Editing a nanobody against a HigA antidote protein

The target is a HigA family addiction module antidote protein from Paracoccaceae: MLQTLNSPTITEALDPVHPGEVLAEEFLAPKGLSAAALARHIGVPANRVSEIVAGRRAITGDTALRLAAAFGTSAEFWMGLQMRWELAVAARRGVGEVGPL

The starting nanobody, numbered sequentially rather than by an antibody scheme: QVQLVESGGGLVQPGGSLRLSCAASGFSVRLNDMYWVRQAPGKGPEWLSHMDFFFGSIKYTDSVKGRFTISRDNAKNTLYLQMNSLKPDDTAVYYCVADRRFLGRPSYWGQGTQVTVSS

The predicted pose of the binder on its target:
């Protein structure tokens, strides 16, 4: 895959994306699928999916496995989006000065 | 229907500037890997800049780093390439590319816009 550029240096960070936005816009919307319908299909309470879509709830490993099964992605795709979101939020808040040991 | 439409190309003198636009429809530029690619006559494609969705980063090839800036307007669903300090070697057809294979979907290319840098 020749998607990698010659320069390895990251020059600018983009605004973070909550995994719920990806779920809503790239998975639910194209299929005309509601959060409630997805929740029924994957066997979870309706509010779990709706809160994820709203950006109020994290994707857990359990949810990631269920989404992977439903949409044919890897579970790692969903957990990666969640990991990146959590790191971005924590970085904005800051962790103070923490030096290497 | 997925579509990418480039615009903003034209004839410019060396040292000049142009801003290319890529209007996207059928998907969100915010949620996809986006690239600018150029192809000069008789040469293979050169991948210039990458707005990486998953890692949230922007990268440039060395030949354009410091002169070109990729950006986007999420409200207009449009990707941009600001090109400064243009050189005759920048003469090419410039393409906007959406790589959606990470999401299990095909990649799309626009039709391209011609940029000519000449005295």
């Amino acid at each position: 895959m020749l998607q990698t550029l010659n320069s390895p240096t990251i020059t600018e960070a983009l605004d973070p994306v909550h995994p719920g936005e990806v779920l809503a816009e790239e998975f639910l919307a194209p299929k005309g699928l509601s959060a409630a319908a997805l929740a029924r299909h994957i066997g979870v309470p309706a509010n779990r999916v709706s809160e994820i879509v709203a950006g109020r709830r994290a994707i857990t490993g359990d949810t990631a496995l269920r989404l992977a099964a439903a949409f044919g992605t890897s579970a790692e795709f969903w957990m990666g989006l969640q990991m990146r979101w959590e790191l971005a939020v924590a970085a904005r808040r800051g962790v103070g000065e923490v030096g290497p040991l | 229907q997925v579509q990418l439409v480039e615009s903003g190309g034209g004839l410019v003198q060396p040292g000049g500037s142009l801003r290319l636009s890529c209007a996207a429809s059928g998907f969100s530029v915010r949620l996809n890997d986006m690239y600018w690619v150029r192809q000069a006559p008789g040469k293979g494609p050169e991948w210039l800049s990458h707005m990486d969705f998953f890692f949230g980063s922007i990268k440039y090839t060395d030949s354009v780093k410091g002169r070109f800036t990729i950006s986007r307007d999420n409200a207009k669903n449009t990707l941009y390439l600001q090109m400064n300090s243009l050189k005759p070697d920048d003469t090419a057809v410039y393409y906007c590319v959406a790589d959606r294979r990470f999401l299990g979907r095909p990649s799309y290319w626009g039709q391209g816009t011609q940029v000519t840098v000449s005295s």

Every structure and binding outcome here is predicted, not measured.

Binder Ser28 grazes target Glu25 and Glu26, binder Tyr35 has no steady partner, and binder Ile58 rests against target Glu12. Is the S28F, Y35Q, I58Q variant worth pursuing?

Result: No, predicted binding is far worse, and the starting design remains the baseline. No reliable complex emerges, so contacts cannot tell us which edit is responsible.

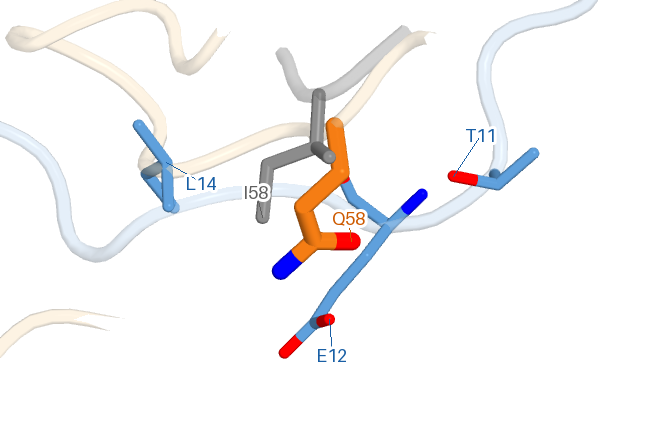
I58Q laid onto the baseline pose, with the old side chain gray, the new one orange, and target Thr11, Glu12 and Leu14 blue. In every panel, a dashed line is a polar contact in that particular model; the discussion ignores those that don't recur across predictions.

Binder Phe53, in CDR2, lies against target Val17, Val22 and Leu81, while binder Ser57 skims target Glu12 and Leu14. Editing both along with Ser28, how should we rank S28A, F53G, S57D against the baseline?

Result: Far below it, with no dependable binding mode predicted. Stripping a ring from a hydrophobic patch is a plausible cause, though the edits are not separated.

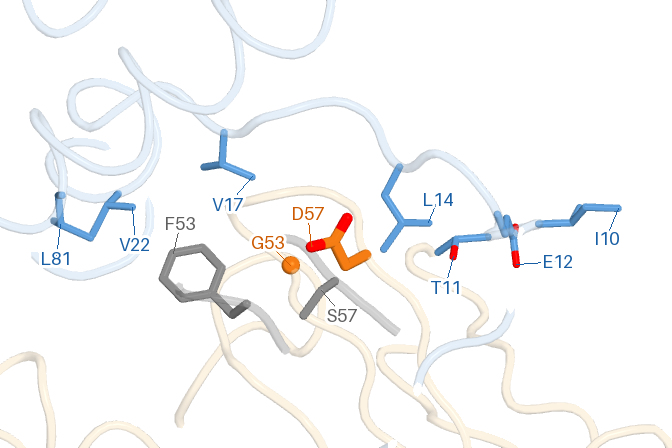
F53G and S57D, with target Glu12, Leu14, Val17, Val22 and Leu81.

Binder Phe54 covers target Gly80 and Leu81, and its backbone hydrogen-bonds to target Arg84. Would F54Y, with the nearby S57G and I58M, be a gain or a loss?

Result: Neither, by prediction, so the baseline stands. Tyr54 adds hydrogen bonds to the backbone of target Glu76 and Phe77 and leans on Phe77, while Met58 still meets target Glu12. The new bonds may only repay the cost of taking a hydroxyl out of water.

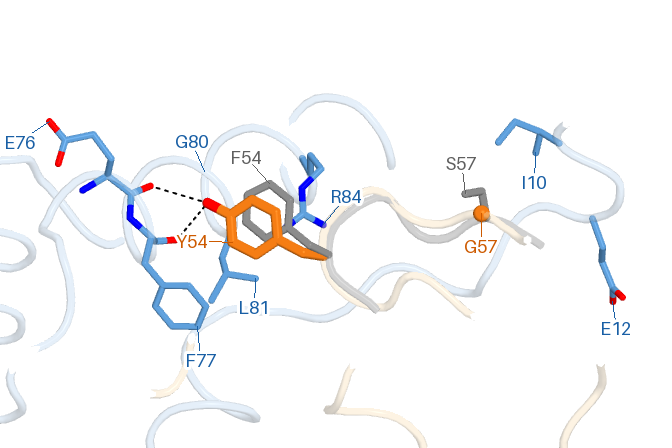
F54Y and S57G, with target Glu12, Glu76, Phe77, Leu81 and Arg84.

Binder Phe55, in CDR2, hydrogen-bonds to target Arg84 through its backbone. Does F55I strengthen binding?

Result: Yes, predicted binding strengthens, and this becomes the baseline. Ile55 keeps the same bond, so contacts do not explain the gain; the ring appears dispensable.

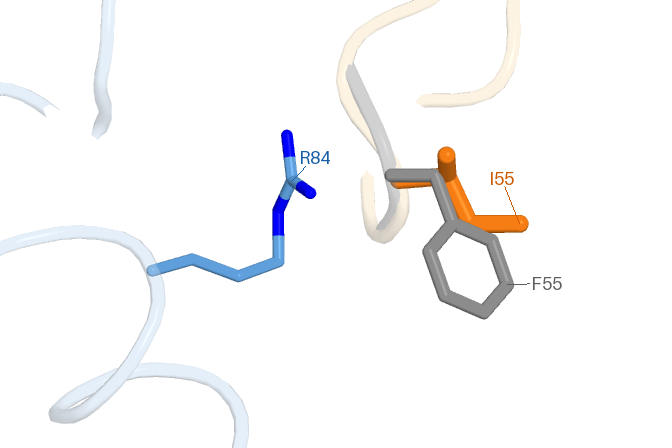
F55I beside target Arg84.

Binder Ser57 still only skims target Glu12 and Leu14. What is the net effect of S57T?

Result: No net effect is predicted, and the edit is set aside. Thr57 touches the same residues just as lightly, so its extra methyl group probably finds little to do.

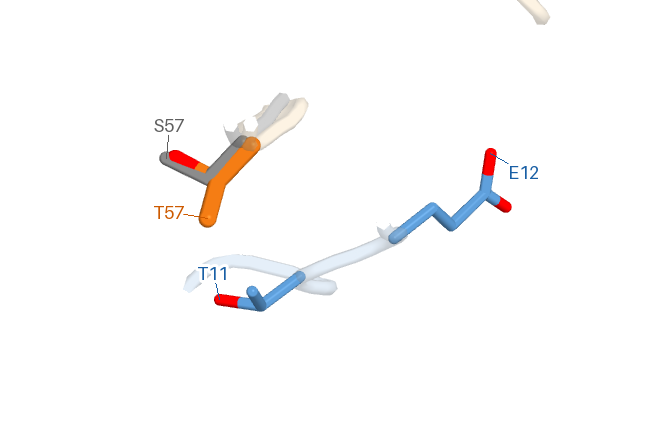
S57T near target Thr11 and Glu12.

In CDR1, binder Phe27 brushes target Glu26, and binder Arg30 forms a salt bridge with target Glu21 and a hydrogen bond to the Pro16 backbone. Binder Phe54 still covers target Gly80 and Leu81. Does combining F27Y, R30E and F54H disrupt association?

Result: Yes, modelled association is severely disrupted, leaving no trustworthy pose. Glu30 would plausibly repel target Glu21, although the other edits may contribute.

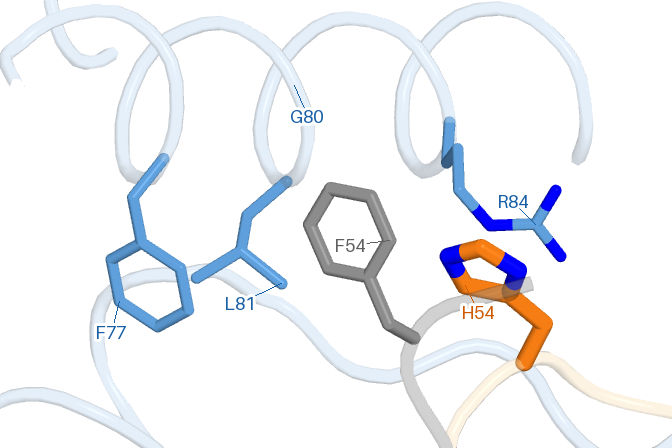
F54H laid onto the baseline pose, with target Phe77, Gly80, Leu81 and Arg84.

In CDR3, binder Phe102 sits against target Phe77. Is F102R, paired with S57T at the interface's edge, worth pursuing?

Result: Yes, it is predicted to bind better, and both edits enter the baseline. Arg102 still lies on target Phe77, binder Phe53 trades target Leu81 for Phe77, and binder Ile55 now presses on target Arg84. Since S57T alone is neutral, F102R likely drives the gain, perhaps through attraction between its cation and the ring.

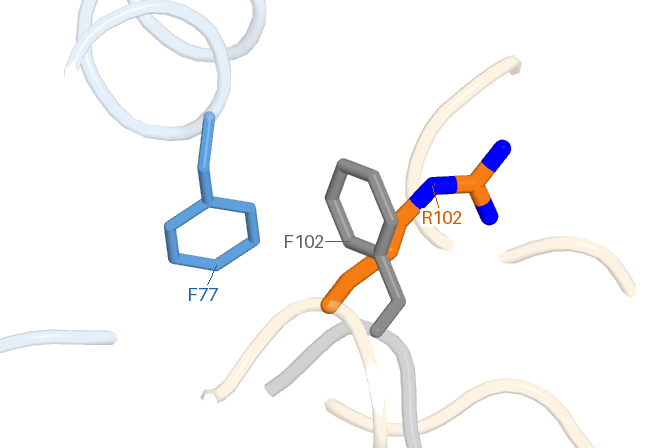
F102R beside target Phe77.

With binder Ile55 resting on target Arg84, how should I55E rank against the baseline?

Result: Level with it in predicted binding, so Ile55 stays. Glu55 forms a salt bridge with target Arg84, binder Ile58 gains a backbone hydrogen bond with target Glu12, and binder Arg101 reaches target Met1. Water competes for charged groups, which may leave little net benefit.

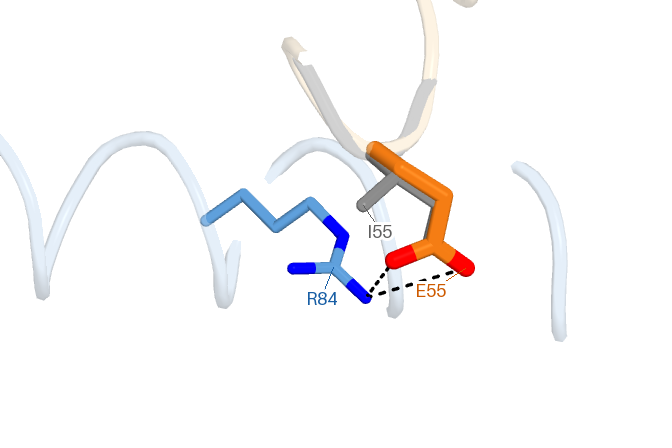
I55E beside target Arg84.

Binder Leu103, in CDR3, nestles among target Glu26, Phe27 and Phe77. The binder's own Phe27 and His50 lightly touch target Glu26 and Leu5, respectively. Would F27V, H50W, L103A be a gain or a loss?

Result: A large predicted loss. Ala103 reaches only target Phe77, Trp50 finds no stable partner, and binder Met51 and Ile55 lose their packing against target Leu14 and Arg84. Alanine is probably too short to fill leucine's place, though it is not tested alone.

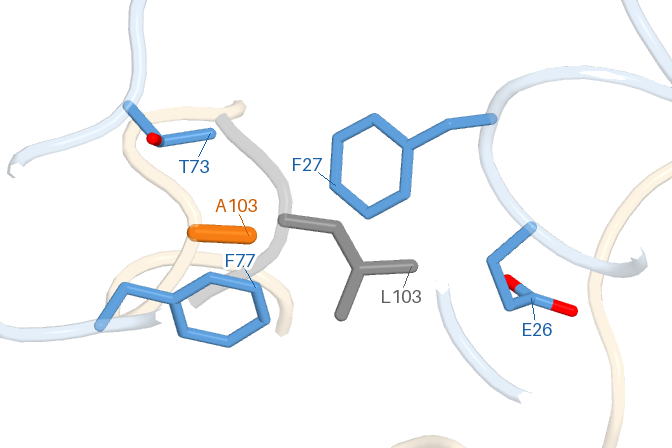
L103A, with target Glu26, Phe27, Thr73 and Phe77.

In the current baseline, binder Tyr35 lies against Leu2, near the target's N terminus. Does Y35D strengthen binding?

Result: No, predicted binding weakens, and Tyr35 stays. Asp35 makes no lasting contact, and binder Trp47 also loses target Leu2. A short, charged side chain presumably spoils a hydrophobic resting place for that leucine.

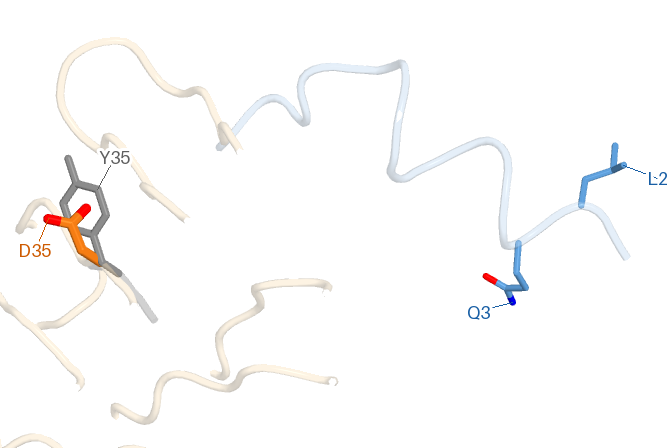
Y35D near target Leu2 and Gln3.

Binder Ile55 still rests on target Arg84. In CDR3, Pro106 has no steady contact and Ser107 grazes target Leu2. What is the net effect of I55E, P106G, S107T?

Result: A net gain in predicted binding, and all three are carried forward. Glu55 pairs with target Arg84, and Thr107 settles against target Leu2. Because I55E alone is neutral, the CDR3 edits seem necessary, perhaps through threonine's added packing or glycine's backbone freedom.

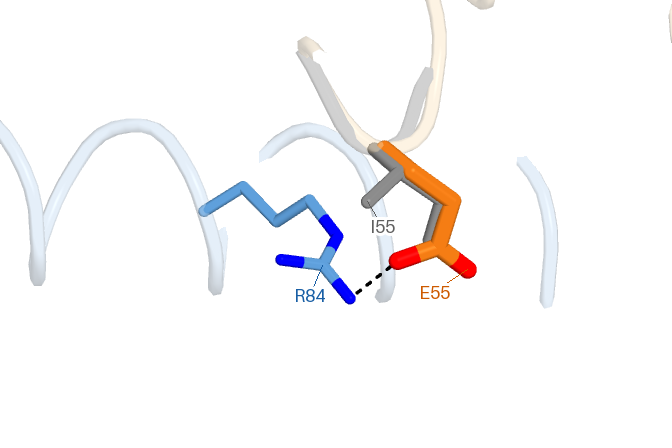
I55E with target Arg84.

Binder Phe54 now covers target Phe77, Gly80 and Leu81. Binder Gly104 skims target Gly72 and Thr73, and binder Arg105 hydrogen-bonds to the backbone of target Glu26. Does combining F54A, G104S and R105F disrupt association?

Result: No, modelled association is promoted, giving a new baseline. Ala54 retains only its backbone bond to target Arg84. Ser104 hydrogen-bonds to the backbone of target Phe71 and fits against Gly72 and Thr73, while Phe105 meets target Phe27. Binder Trp47 and Asp99 lose target Gln3 and Leu2. A closer CDR3 fit may outweigh the lost packing, but no single edit can claim the credit.

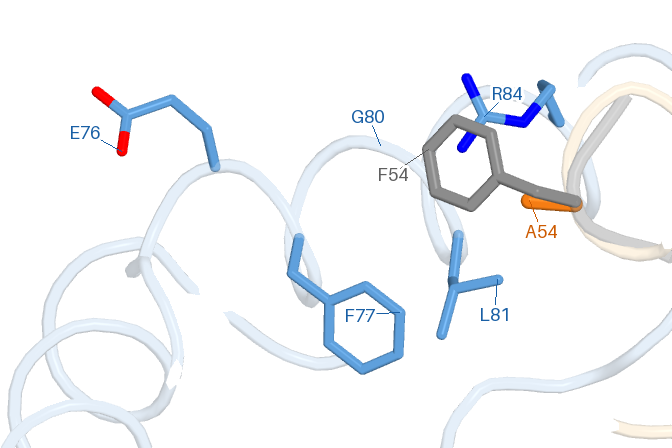
F54A, with target Phe77, Gly80, Leu81 and Arg84.

Binder Arg30 holds target Pro16 and Glu21, while binder Leu103 and Phe105 share target Phe27, the leucine also touching target Glu26 and Phe77. Is R30Y, L103R, F105W worth pursuing?

Result: No, predicted binding is far worse, with no convincing placement of the nanobody. Removing a salt bridge and crowding a largely hydrophobic site could both contribute.

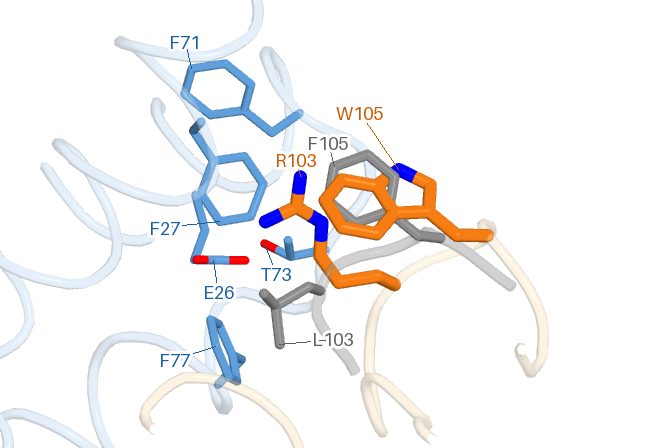
L103R and F105W laid onto the baseline pose, with target Glu26, Phe27, Phe71 and Phe77.

Binder Thr57 brushes target Leu14, and binder Ser104 bonds to the backbone of target Phe71. How should the double reversion T57S, S104G rank?

Result: Level with the baseline by prediction, so Thr57 and Ser104 remain. Gly104 gives up the hydrogen bond and close packing at no evident cost, suggesting that the earlier gain owes more to F54A, R105F or both.

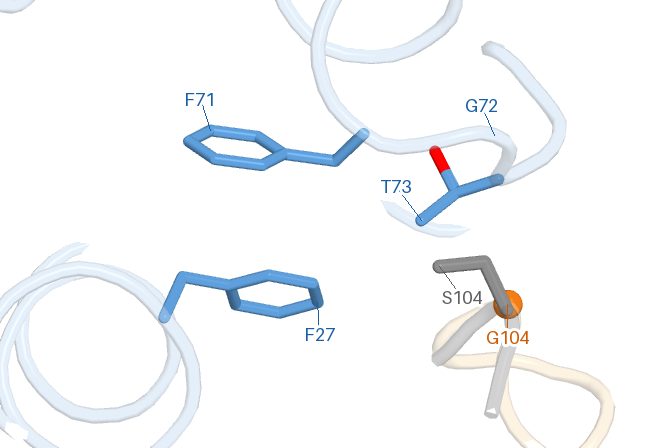
S104G, with target Phe27, Phe71, Gly72 and Thr73.

Binder Arg100 forms a salt bridge with target Glu26, and binder Leu103 sits among target Glu26, Phe27 and Phe77. Would R100K, L103D be a gain or a loss?

Result: A large loss in computed binding. The pose shifts, Lys100 merely grazes target Phe77, and Asp103 has no steady partner. Binder Arg30 also loses its bond to target Pro16, and new packing elsewhere fails to compensate. Aspartate probably suits neither the rings nor the neighbouring acid, though the lost salt bridge may matter too.

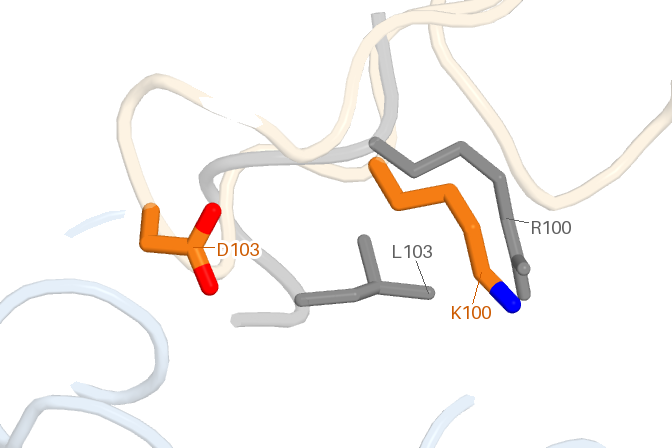
L103D and R100K, with the old binder laid onto the new pose.

Binder Ser28 now hydrogen-bonds to target Glu26 through both side chain and backbone. Binder Leu31 lies among target Val17, Glu21, Val22, Glu25 and Glu26, and binder Arg102 on target Phe77. Does combining S28Q, L31F and R102T strengthen binding?

Result: No, predicted binding gets far weaker. Gln28 turns its side chain to target Glu25, Phe31 keeps leucine's neighbours, and Thr102 scarcely reaches target Phe77. Despite some new contacts elsewhere, binder Arg30, Phe53 and Phe105 lose their holds on target Pro16, Phe77 and Phe27, respectively. Extra bulk in CDR1, the shorter residue at 102, or both may unsettle the fit.

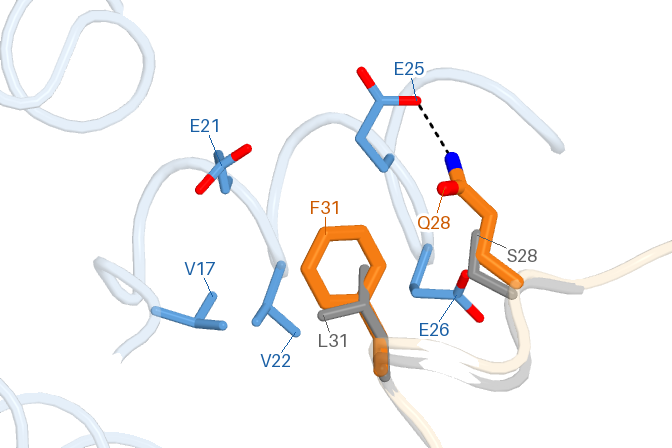
L31F and S28Q, with target Val17, Glu21, Val22, Glu25 and Glu26.

The best design carries F54A, F55E, S57T, F102R, G104S, R105F, P106G and S107T. Its interface is confidently modelled, and it is predicted to bind far better than the start.

Its sequence is: QVQLVESGGGLVQPGGSLRLSCAASGFSVRLNDMYWVRQAPGKGPEWLSHMDFAEGTIKYTDSVKGRFTISRDNAKNTLYLQMNSLKPDDTAVYYCVADRRRLSFGTYWGQGTQVTVSS

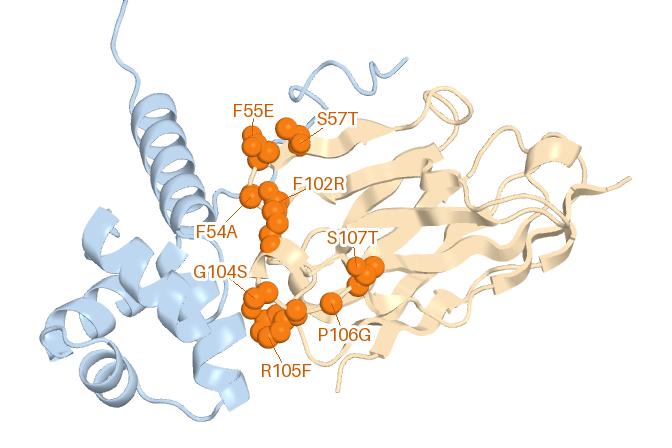
The final complex, target pale blue and binder pale orange, with side chains that differ from the start as orange spheres.

What, then, does this target want? At its acidic helix, the predictions favor positive charges and hydrogen-bond donors: binder Arg30 facing target Glu21, and binder Arg100, Ser28 and Asn32 facing target Glu26, with binder Leu31 lying along the helix. At target Phe27 and Phe77, they favor hydrophobic packing from binder Phe53, Leu103 and Phe105, plus arginine at 102. Much of this rests on combined edits, so the pattern is firmer than any single assignment.

Near target Arg84, binder positions 54 and 55 need no rings: alanine serves at 54, and isoleucine or glutamate at 55. Binder positions 57 and 104 tolerate swaps among small residues, while 35 prefers tyrosine to aspartate. The predictions argue against shrinking or charging Leu103, stripping Phe53, or replacing Arg30 or Arg100, and they do not reliably reward an added hydrogen bond or salt bridge.